A minibinder against dihydrofolate reductase

The binder covers a patch of dihydrofolate reductase from Candidatus Baumannia cicadellinicola made up of a strand, the helix that follows it and several neighboring loops. The patch mixes aromatic and aliphatic side chains with charged and polar groups. All structures and binding effects described here are computed, and none has been measured.

Target sequence: MIISLIAAMTVDRIIGIKNTMPWHLYDDLIWFKKHTNNKPVIMGRKTFDAIKKPLSGRLNIVLSRNFIPSRDQDIIWVDNPIKALIAAGNVTEVMVIGGAQIYNIFILQAHRLYLTHIDINIKGDTWFPHYHTNQWRVTFRKYHNDQEKNLPRYYFEILERMTNS

Starting binder sequence: DEYAGLTPEEIIEKMKNELALLQRLLRTIQQRRGQLDNPDTRENVEQQRPVFRKEMKKLIKALNDFQNESPEVQEIKRKAKEVQKAFDKE

This is the structural model for those sequences.
Amino acid sequence: MIISLIAAMTVDRIIGIKNTMPWHLYDDLIWFKKHTNNKPVIMGRKTFDAIKKPLSGRLNIVLSRNFIPSRDQDIIWVDNPIKALIAAGNVTEVMVIGGAQIYNIFILQAHRLYLTHIDINIKGDTWFPHYHTNQWRVTFRKYHNDQEKNLPRYYFEILERMTNS
Amino acid sequence: DEYAGLTPEEIIEKMKNELALLQRLLRTIQQRRGQLDNPDTRENVEQQRPVFRKEMKKLIKALNDFQNESPEVQEIKRKAKEVQKAFDKE
């Protein structure tokens, strides 16, 4: 099973301010749906609360210390990372969608990163974990330079963890 | 103590959550039945069986301790027995 992280971040790896995303890019929503559709998703309590409702067509695995009641059969609560991976089941790839604490838990085990790099400088209070670029090979990169004057430049990339030889 | 501080409704929802996790684990074991000649698959299944036994024991104990006779709790008990029976065949 491939463990993947998917995140959108600024130049300084900011992923949020007070549990919100300070940017709204339509193409990032398309990218996110494309790579999470038909895959289990793992998220923390704060991310679960921020999405307002479960991601449709996907098993939503909520990792938190305290139980989160839900009537939705597409939501499973777990209290540790091992159970999160068990709940994902017999799948090719599981997607870790945040927030920062959940990224930190899974980054050392992760095989693949789906990253959106947004060319803005802002102050924030949550970060995507540091990763050593010599441990990751870029397998996909696509630059978007929309000429709309109110949208930042951004690019997508997929990184795969390099095996030692 | 995993149920401490929960309302009766929240206890039932937590039991449903644990049953759903056990059902998914059983399904994974069943789906891998034809792949046990692969050493990595065999190791994963053998590691998952003790997890199933431990979590099922916890759920059964919680159901017995709860002493709630509502139709919803009886349905959870019935499904847990079916899942255990299916696991015993694996």
């Amino acid at each position: 099973m491939i463990i993947s992280l998917i995140a959108a971040m600024t130049v300084d790896r900011i992923i949020g301010i007070k549990n919100t995303m300070p940017w709204h890019l339509y193409d990032d929503l398309i990218w996110f749906k494309k790579h999470t559709n038909n895959k289990p998703v793992i998220m923390g309590r704060k991310t679960f609360d921020a999405i307002k409702k479960p991601l449709s067509g996907r098993l939503n695995i909520v990792l938190s210390r305290n139980f989160i009641p839900s009537r939705d059969q597409d939501i499973i609560w777990v209290d540790n990372p091992i159970k999160a991976l068990i709940a994902a089941g017999n799948v090719t790839e599981v997607m870790v969608i945040g927030g920062a604490q959940i990224y930190n838990i899974f980054i050392l085990q992760a095989h693949r990163l789906y990253l959106t790099h947004i060319d803005i400088n802002i102050k924030g209070d949550t970060w995507f974990p540091h990763y050593h670029t010599n441990q990751w090979r870029v397998t996909f990169r696509k630059y978007h330079n929309d000429q709309e004057k109110n949208l930042p430049r951004y690019y997508f990339e997929i990184l795969e963890r390099m095996t030692n030889s | 103590d995993e149920y401490a501080g929960l309302t009766p409704e929240e206890i039932i929802e937590k039991m449903k959550n644990e049953l759903a996790l056990l059902q998914r684990l059983l399904r994974t074991i069943q789906q891998r039945r034809g792949q046990l000649d692969n050493p990595d698959t065999r190791e994963n299944v053998e590691q998952q069986r003790p997890v199933f036994r431990k979590e099922m024991k916890k759920l059964i104990k919680a159901l017995n301790d709860f002493q709630n006779e509502s139709p919803e709790v009886q349905e959870i008990k019935r499904k847990a027995k079916e899942v255990q029976k299916a696991f015993d065949k694996e």

The binder's first helix runs from target Phe67 and Pro69, across Trp77 on the strand, to Ala87 and Asn90. Its second helix meets target Lys83 and Ile86. Each mutant is compared with its parent, the best design so far.

The first mutant has glutamate in place of Gln31, phenylalanine in place of Arg32 and asparagine in place of Glu69, and is disfavored by the calculation. Binder positions 31 and 32, on the first helix, lose their hydrogen bonds to target Asn90, and the binder sits differently, with the phenylalanine against target Leu108. Binder loop position 69 makes no lasting contact in either form. The lost bonds may matter, but no single substitution can be blamed.

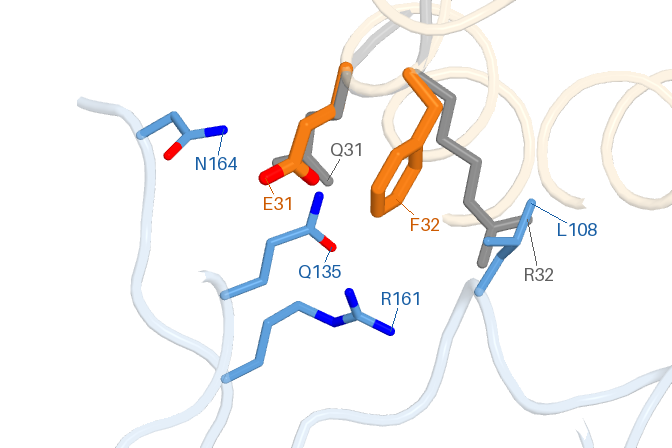
Phenylalanine in place of Arg32 and glutamate in place of Gln31 near target Leu108 and Gln135, with the old binder laid onto the new pose (old side chains gray, new ones orange, target residues blue). Here and below, any dashes link polar atoms that lie close in one sampled model; the text follows the consensus of the predictions, so the two can differ.

With arginine in place of Glu10, tyrosine in place of Lys14 and glutamate in place of Asn17, the binder comes out far behind in the prediction. In the parent, these first-helix residues cover target Pro69, Phe67 and Trp77. The mutant cannot be placed reliably, so its contacts are unknown.

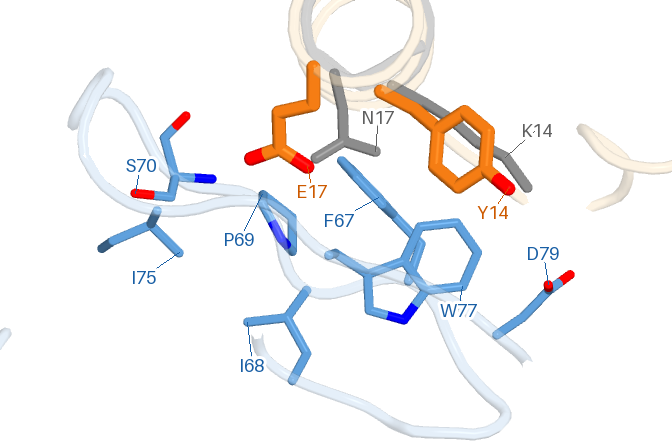
Glutamate in place of Asn17 and tyrosine in place of Lys14, laid onto the parent's pose near target Phe67 and Trp77.

Methionine in place of Asn17, alone, makes the design much less likely to bind, by the model. Again no dependable pose emerges. Asn17 lies against target Phe67 and Trp77 and hydrogen-bonds to the Trp77 backbone. Methionine lacks the amide that makes this bond, which suggests that the bond helps locate the helix.

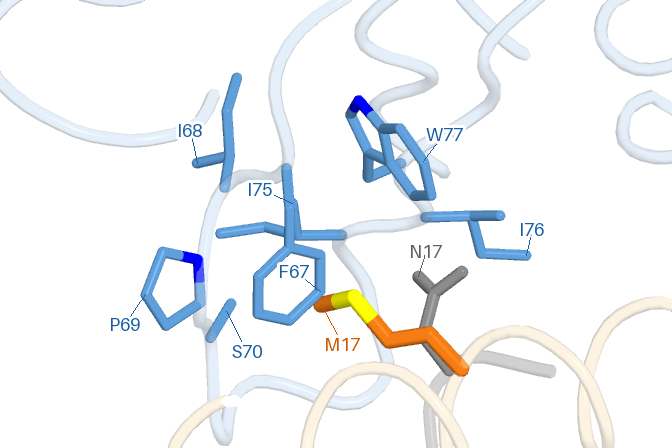
Methionine in place of Asn17, beside target Phe67, Ile76 and Trp77.

Leucine in place of Arg32 is strongly disfavored by the calculation. Its side chain cannot replace the hydrogen bond to target Asn90, and the binder's placement becomes uncertain. The starting design, still the parent, seems to depend on that bond.

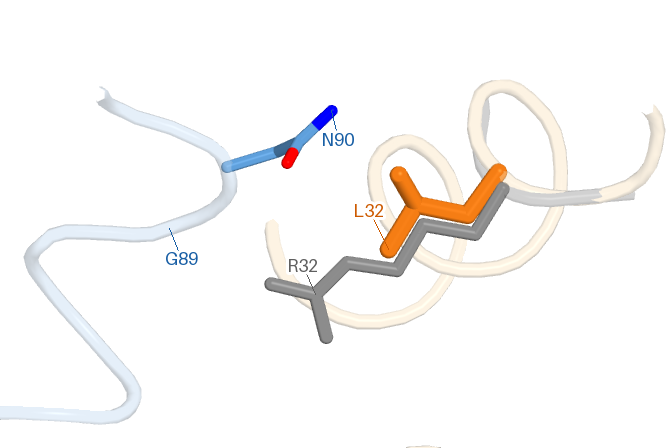
Leucine in place of Arg32, laid onto the parent's pose near target Gly89 and Asn90.

With phenylalanine in place of Leu21, the modelled interface improves. The leucine, midway along the first helix, touches target Lys83 and Ala87. The ring keeps these contacts and also reaches Val78 and Ile86, probably filling the space between strand and helix more fully. Although binder Lys14 loses contact with target Trp77, this mutant becomes the parent.

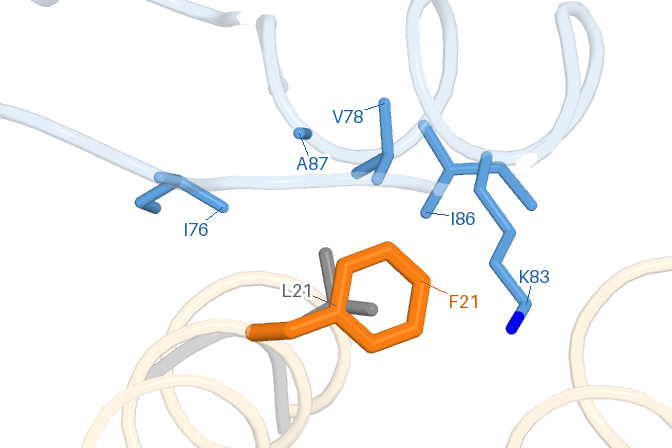
Phenylalanine in place of Leu21, among target Val78, Lys83, Ile86 and Ala87.

Leucine in place of Glu13 is predicted to stabilize the complex greatly. This first-helix position keeps its contacts with target Phe67 and Pro69 and adds Arg71. A nonpolar side chain plausibly suits the phenylalanine and proline rings better than a carboxylate does. Elsewhere, binder Lys14 regains target Trp77, target Ile76 touches binder Phe21 instead of Arg24, and binder Lys16 comes near the like charge of target Arg71. The substitution is carried forward.

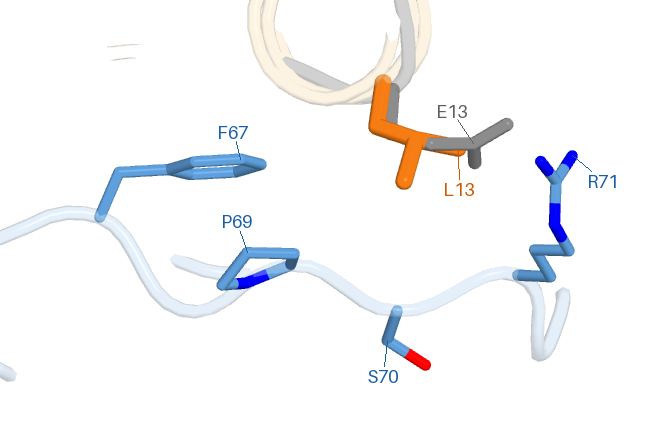
Leucine in place of Glu13, beside target Phe67, Pro69 and Arg71.

A mutant combining aspartate in place of Glu18, leucine in place of Arg32 and isoleucine in place of Thr41 comes out ahead in the prediction. Binder position 18 only grazes target Trp77 in either form, and position 41, on the second helix, has no persistent contact. Leu32 rests against target Asn90, binder Thr28 gains a hydrogen bond to that residue's backbone, and binder Gln48 meets target Ile86. Binder Lys16 is no longer close to target Arg71.

Arg32 only brushes Asn90 in this parent, which may explain why leucine is tolerated now though costly earlier. The gain cannot be assigned to one substitution, and all three pass into the new parent.

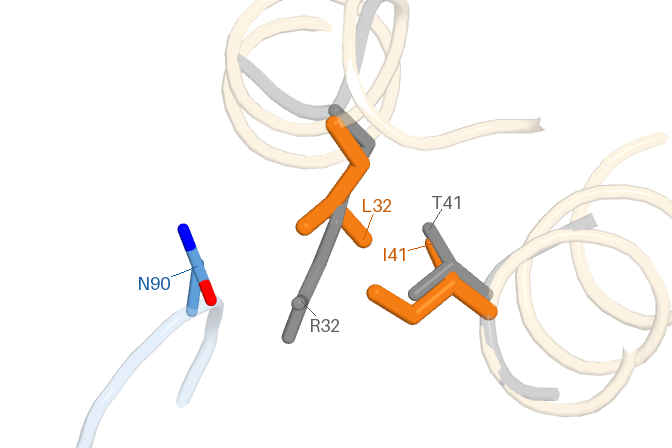
Leucine in place of Arg32 and isoleucine in place of Thr41, with target Asn90.

With methionine in place of Phe21, lysine in place of Arg24 and leucine in place of Gln31, the modelled interface deteriorates sharply. Of the ring's target contacts, methionine keeps only Lys83. Lysine still lies against target Leu59 and Ile76 and touches Ala87, but lacks arginine's hydrogen bonds to the backbone of Ala87 and Ala88. Binder position 31 loses its bond to target Asn90, and binder Leu32 loses its contact there too. Any of these losses could contribute.

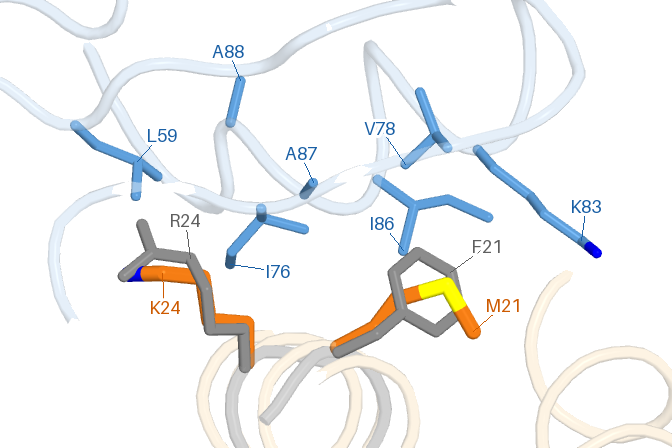
Lysine in place of Arg24 and methionine in place of Phe21, near target Leu59, Ile76, Lys83 and Ala87.

Tyrosine in place of Phe21 is predicted to destabilize the complex severely. The ring keeps its contacts and adds target Ile76, while binder Lys16 again approaches target Arg71. The contacts do not explain so large an effect, though the hydroxyl may be costly to bury in mostly nonpolar surroundings.

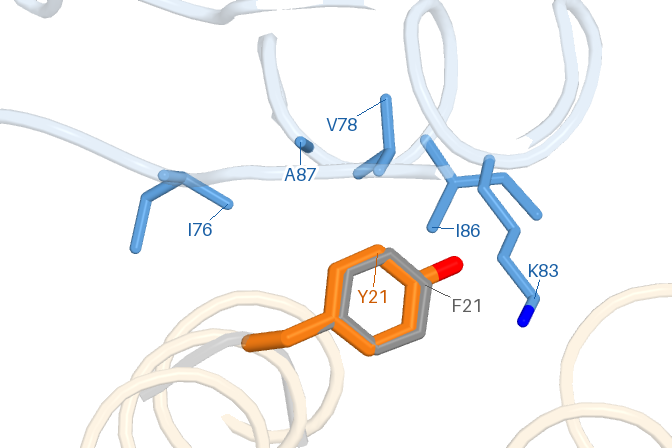
Tyrosine in place of Phe21, among target Ile76, Val78, Ile86 and Ala87.

Glutamine in place of Glu10 leaves the prediction about the same. Both side chains lie against target Pro69, so the charge appears unimportant. The parent is kept.

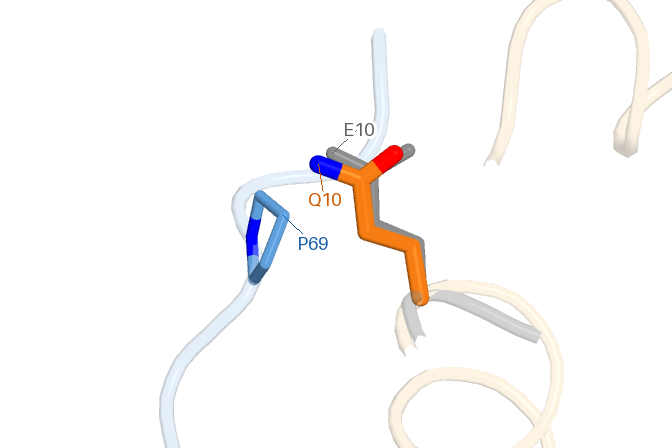
Glutamine in place of Glu10, beside target Pro69.

Aspartate in place of Glu10, glutamate in place of Gln31 and isoleucine in place of Leu63 together come out about level with the parent in the calculation. The shorter aspartate still reaches target Pro69, and glutamate preserves the hydrogen bond to target Asn90, although binder Thr28 loses its backbone bond there. Position 63, on the binder's second helix, has no steady contact in either form. None is carried forward.

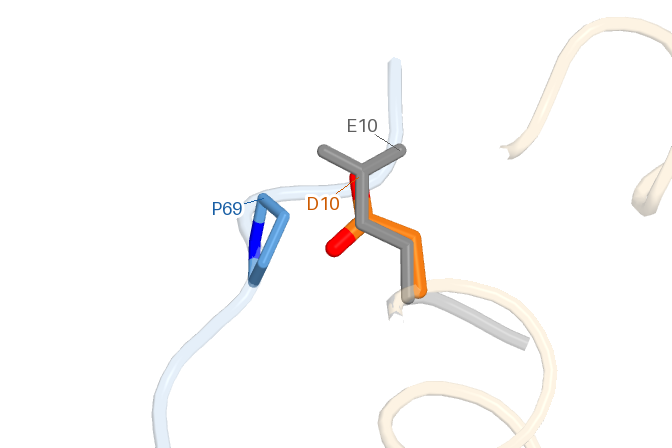
Aspartate in place of Glu10, beside target Pro69.

The mutant with glutamate in place of Arg24 is far less likely to bind, by the model. Arginine extends from the first helix along target Leu59 and Ile76 and bonds to the backbone of Ala87 and Ala88, whereas glutamate only skims Ile76 and Ala87. Backbone carbonyls at the end of a helix suit a positive hydrogen-bond donor, and probably repel a carboxylate.

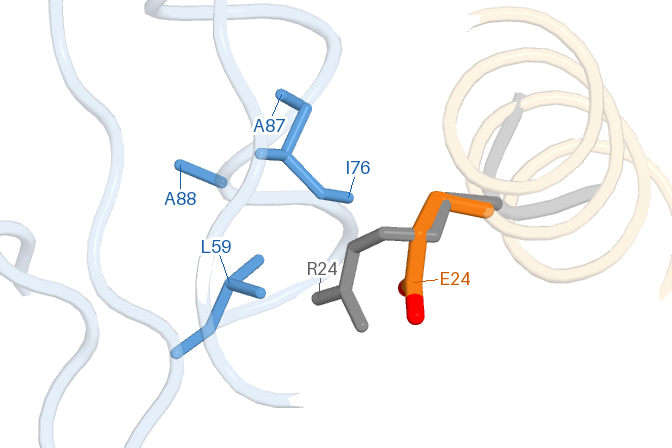
Glutamate in place of Arg24, near target Leu59, Ile76, Ala87 and Ala88.

Glutamate in place of Asp18, leucine in place of Phe21 and arginine in place of Glu55 are, as a set, heavily disfavored by the calculation. No trustworthy pose results. Binder Asp18 makes only slight contact, so likelier causes are the loss of the ring and the charge reversal at binder Glu55, which forms a salt bridge with target Lys83 in the parent.

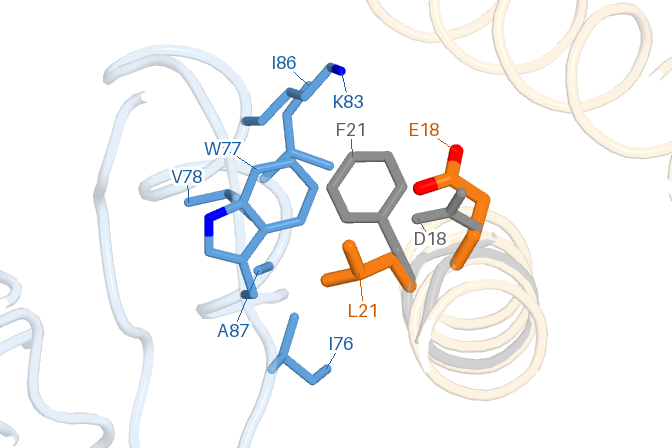
Leucine in place of Phe21 and glutamate in place of Asp18, laid onto the parent's pose near target Trp77, Val78 and Lys83.

Isoleucine in place of Glu10 makes little difference to the prediction. It keeps the contact with target Pro69 and adds Phe67, apparently without benefit, and the parent stays.

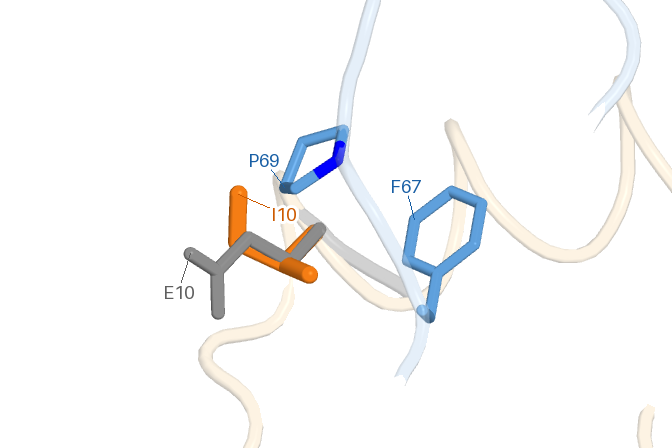
Isoleucine in place of Glu10, beside target Phe67 and Pro69.

Tyrosine in place of Glu55, on the second helix, comes out behind in the prediction. It touches target Lys83 but cannot form the salt bridge, which is the probable cost. Binder Phe21 also loses target Val78, and although binder Lys58 is no longer near the like charge of Lys83, that does not compensate.

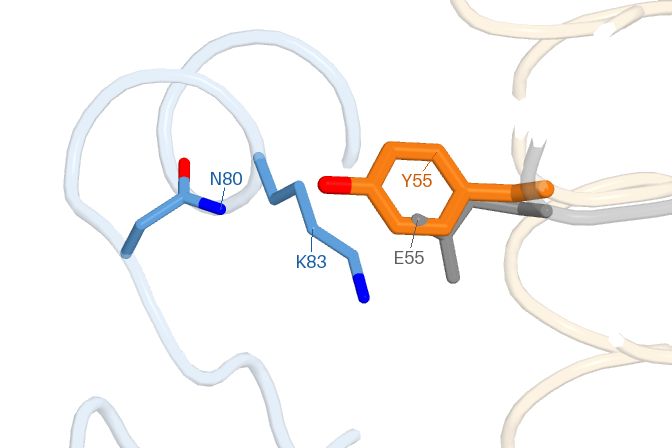
Tyrosine in place of Glu55, near target Asn80 and Lys83.

The best design overall has leucine in place of Glu13, aspartate in place of Glu18, phenylalanine in place of Leu21, leucine in place of Arg32 and isoleucine in place of Thr41. It comes out far ahead of the start in the prediction, with a confidently modelled interface.

Final binder sequence: DEYAGLTPEEIILKMKNDLAFLQRLLRTIQQLRGQLDNPDIRENVEQQRPVFRKEMKKLIKALNDFQNESPEVQEIKRKAKEVQKAFDKE

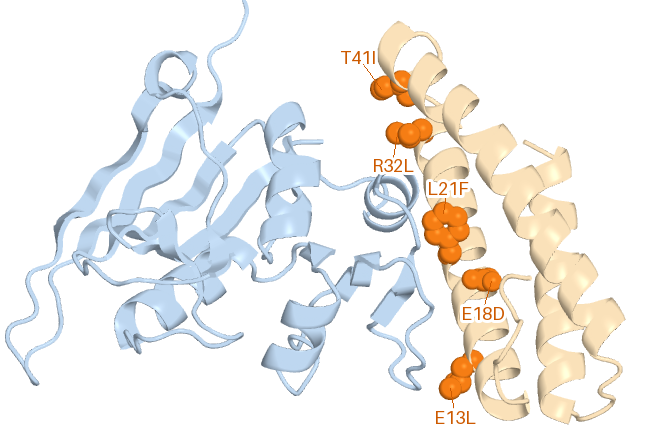
The whole final complex, with the target pale blue, the binder pale orange and the side chains that differ from the start as orange spheres.

Against this target, the predictions favor a helix that combines nonpolar contacts with hydrogen bonds to the target's backbone. The clearest gains come from binder Leu13, against target Phe67 and Pro69, and binder Phe21, between target Val78 and Ile86. The apparent polar anchors are binder Asn17 at the backbone of target Trp77, binder Arg24 at the backbone of target Ala87 and Ala88, and binder Glu55 opposite target Lys83. Glutamine or glutamate at binder position 31 keeps a hydrogen bond to target Asn90, and binder position 10 accepts acidic, amide and aliphatic side chains.

The predictions argue against methionine at binder position 17, tyrosine or a smaller aliphatic residue at 21, an acid at 24 and loss of the acid at 55. Leucine at 32 depends on context: it is strongly disfavored alone in the starting design, yet belongs to a favored combination once Leu13 and Phe21 are present.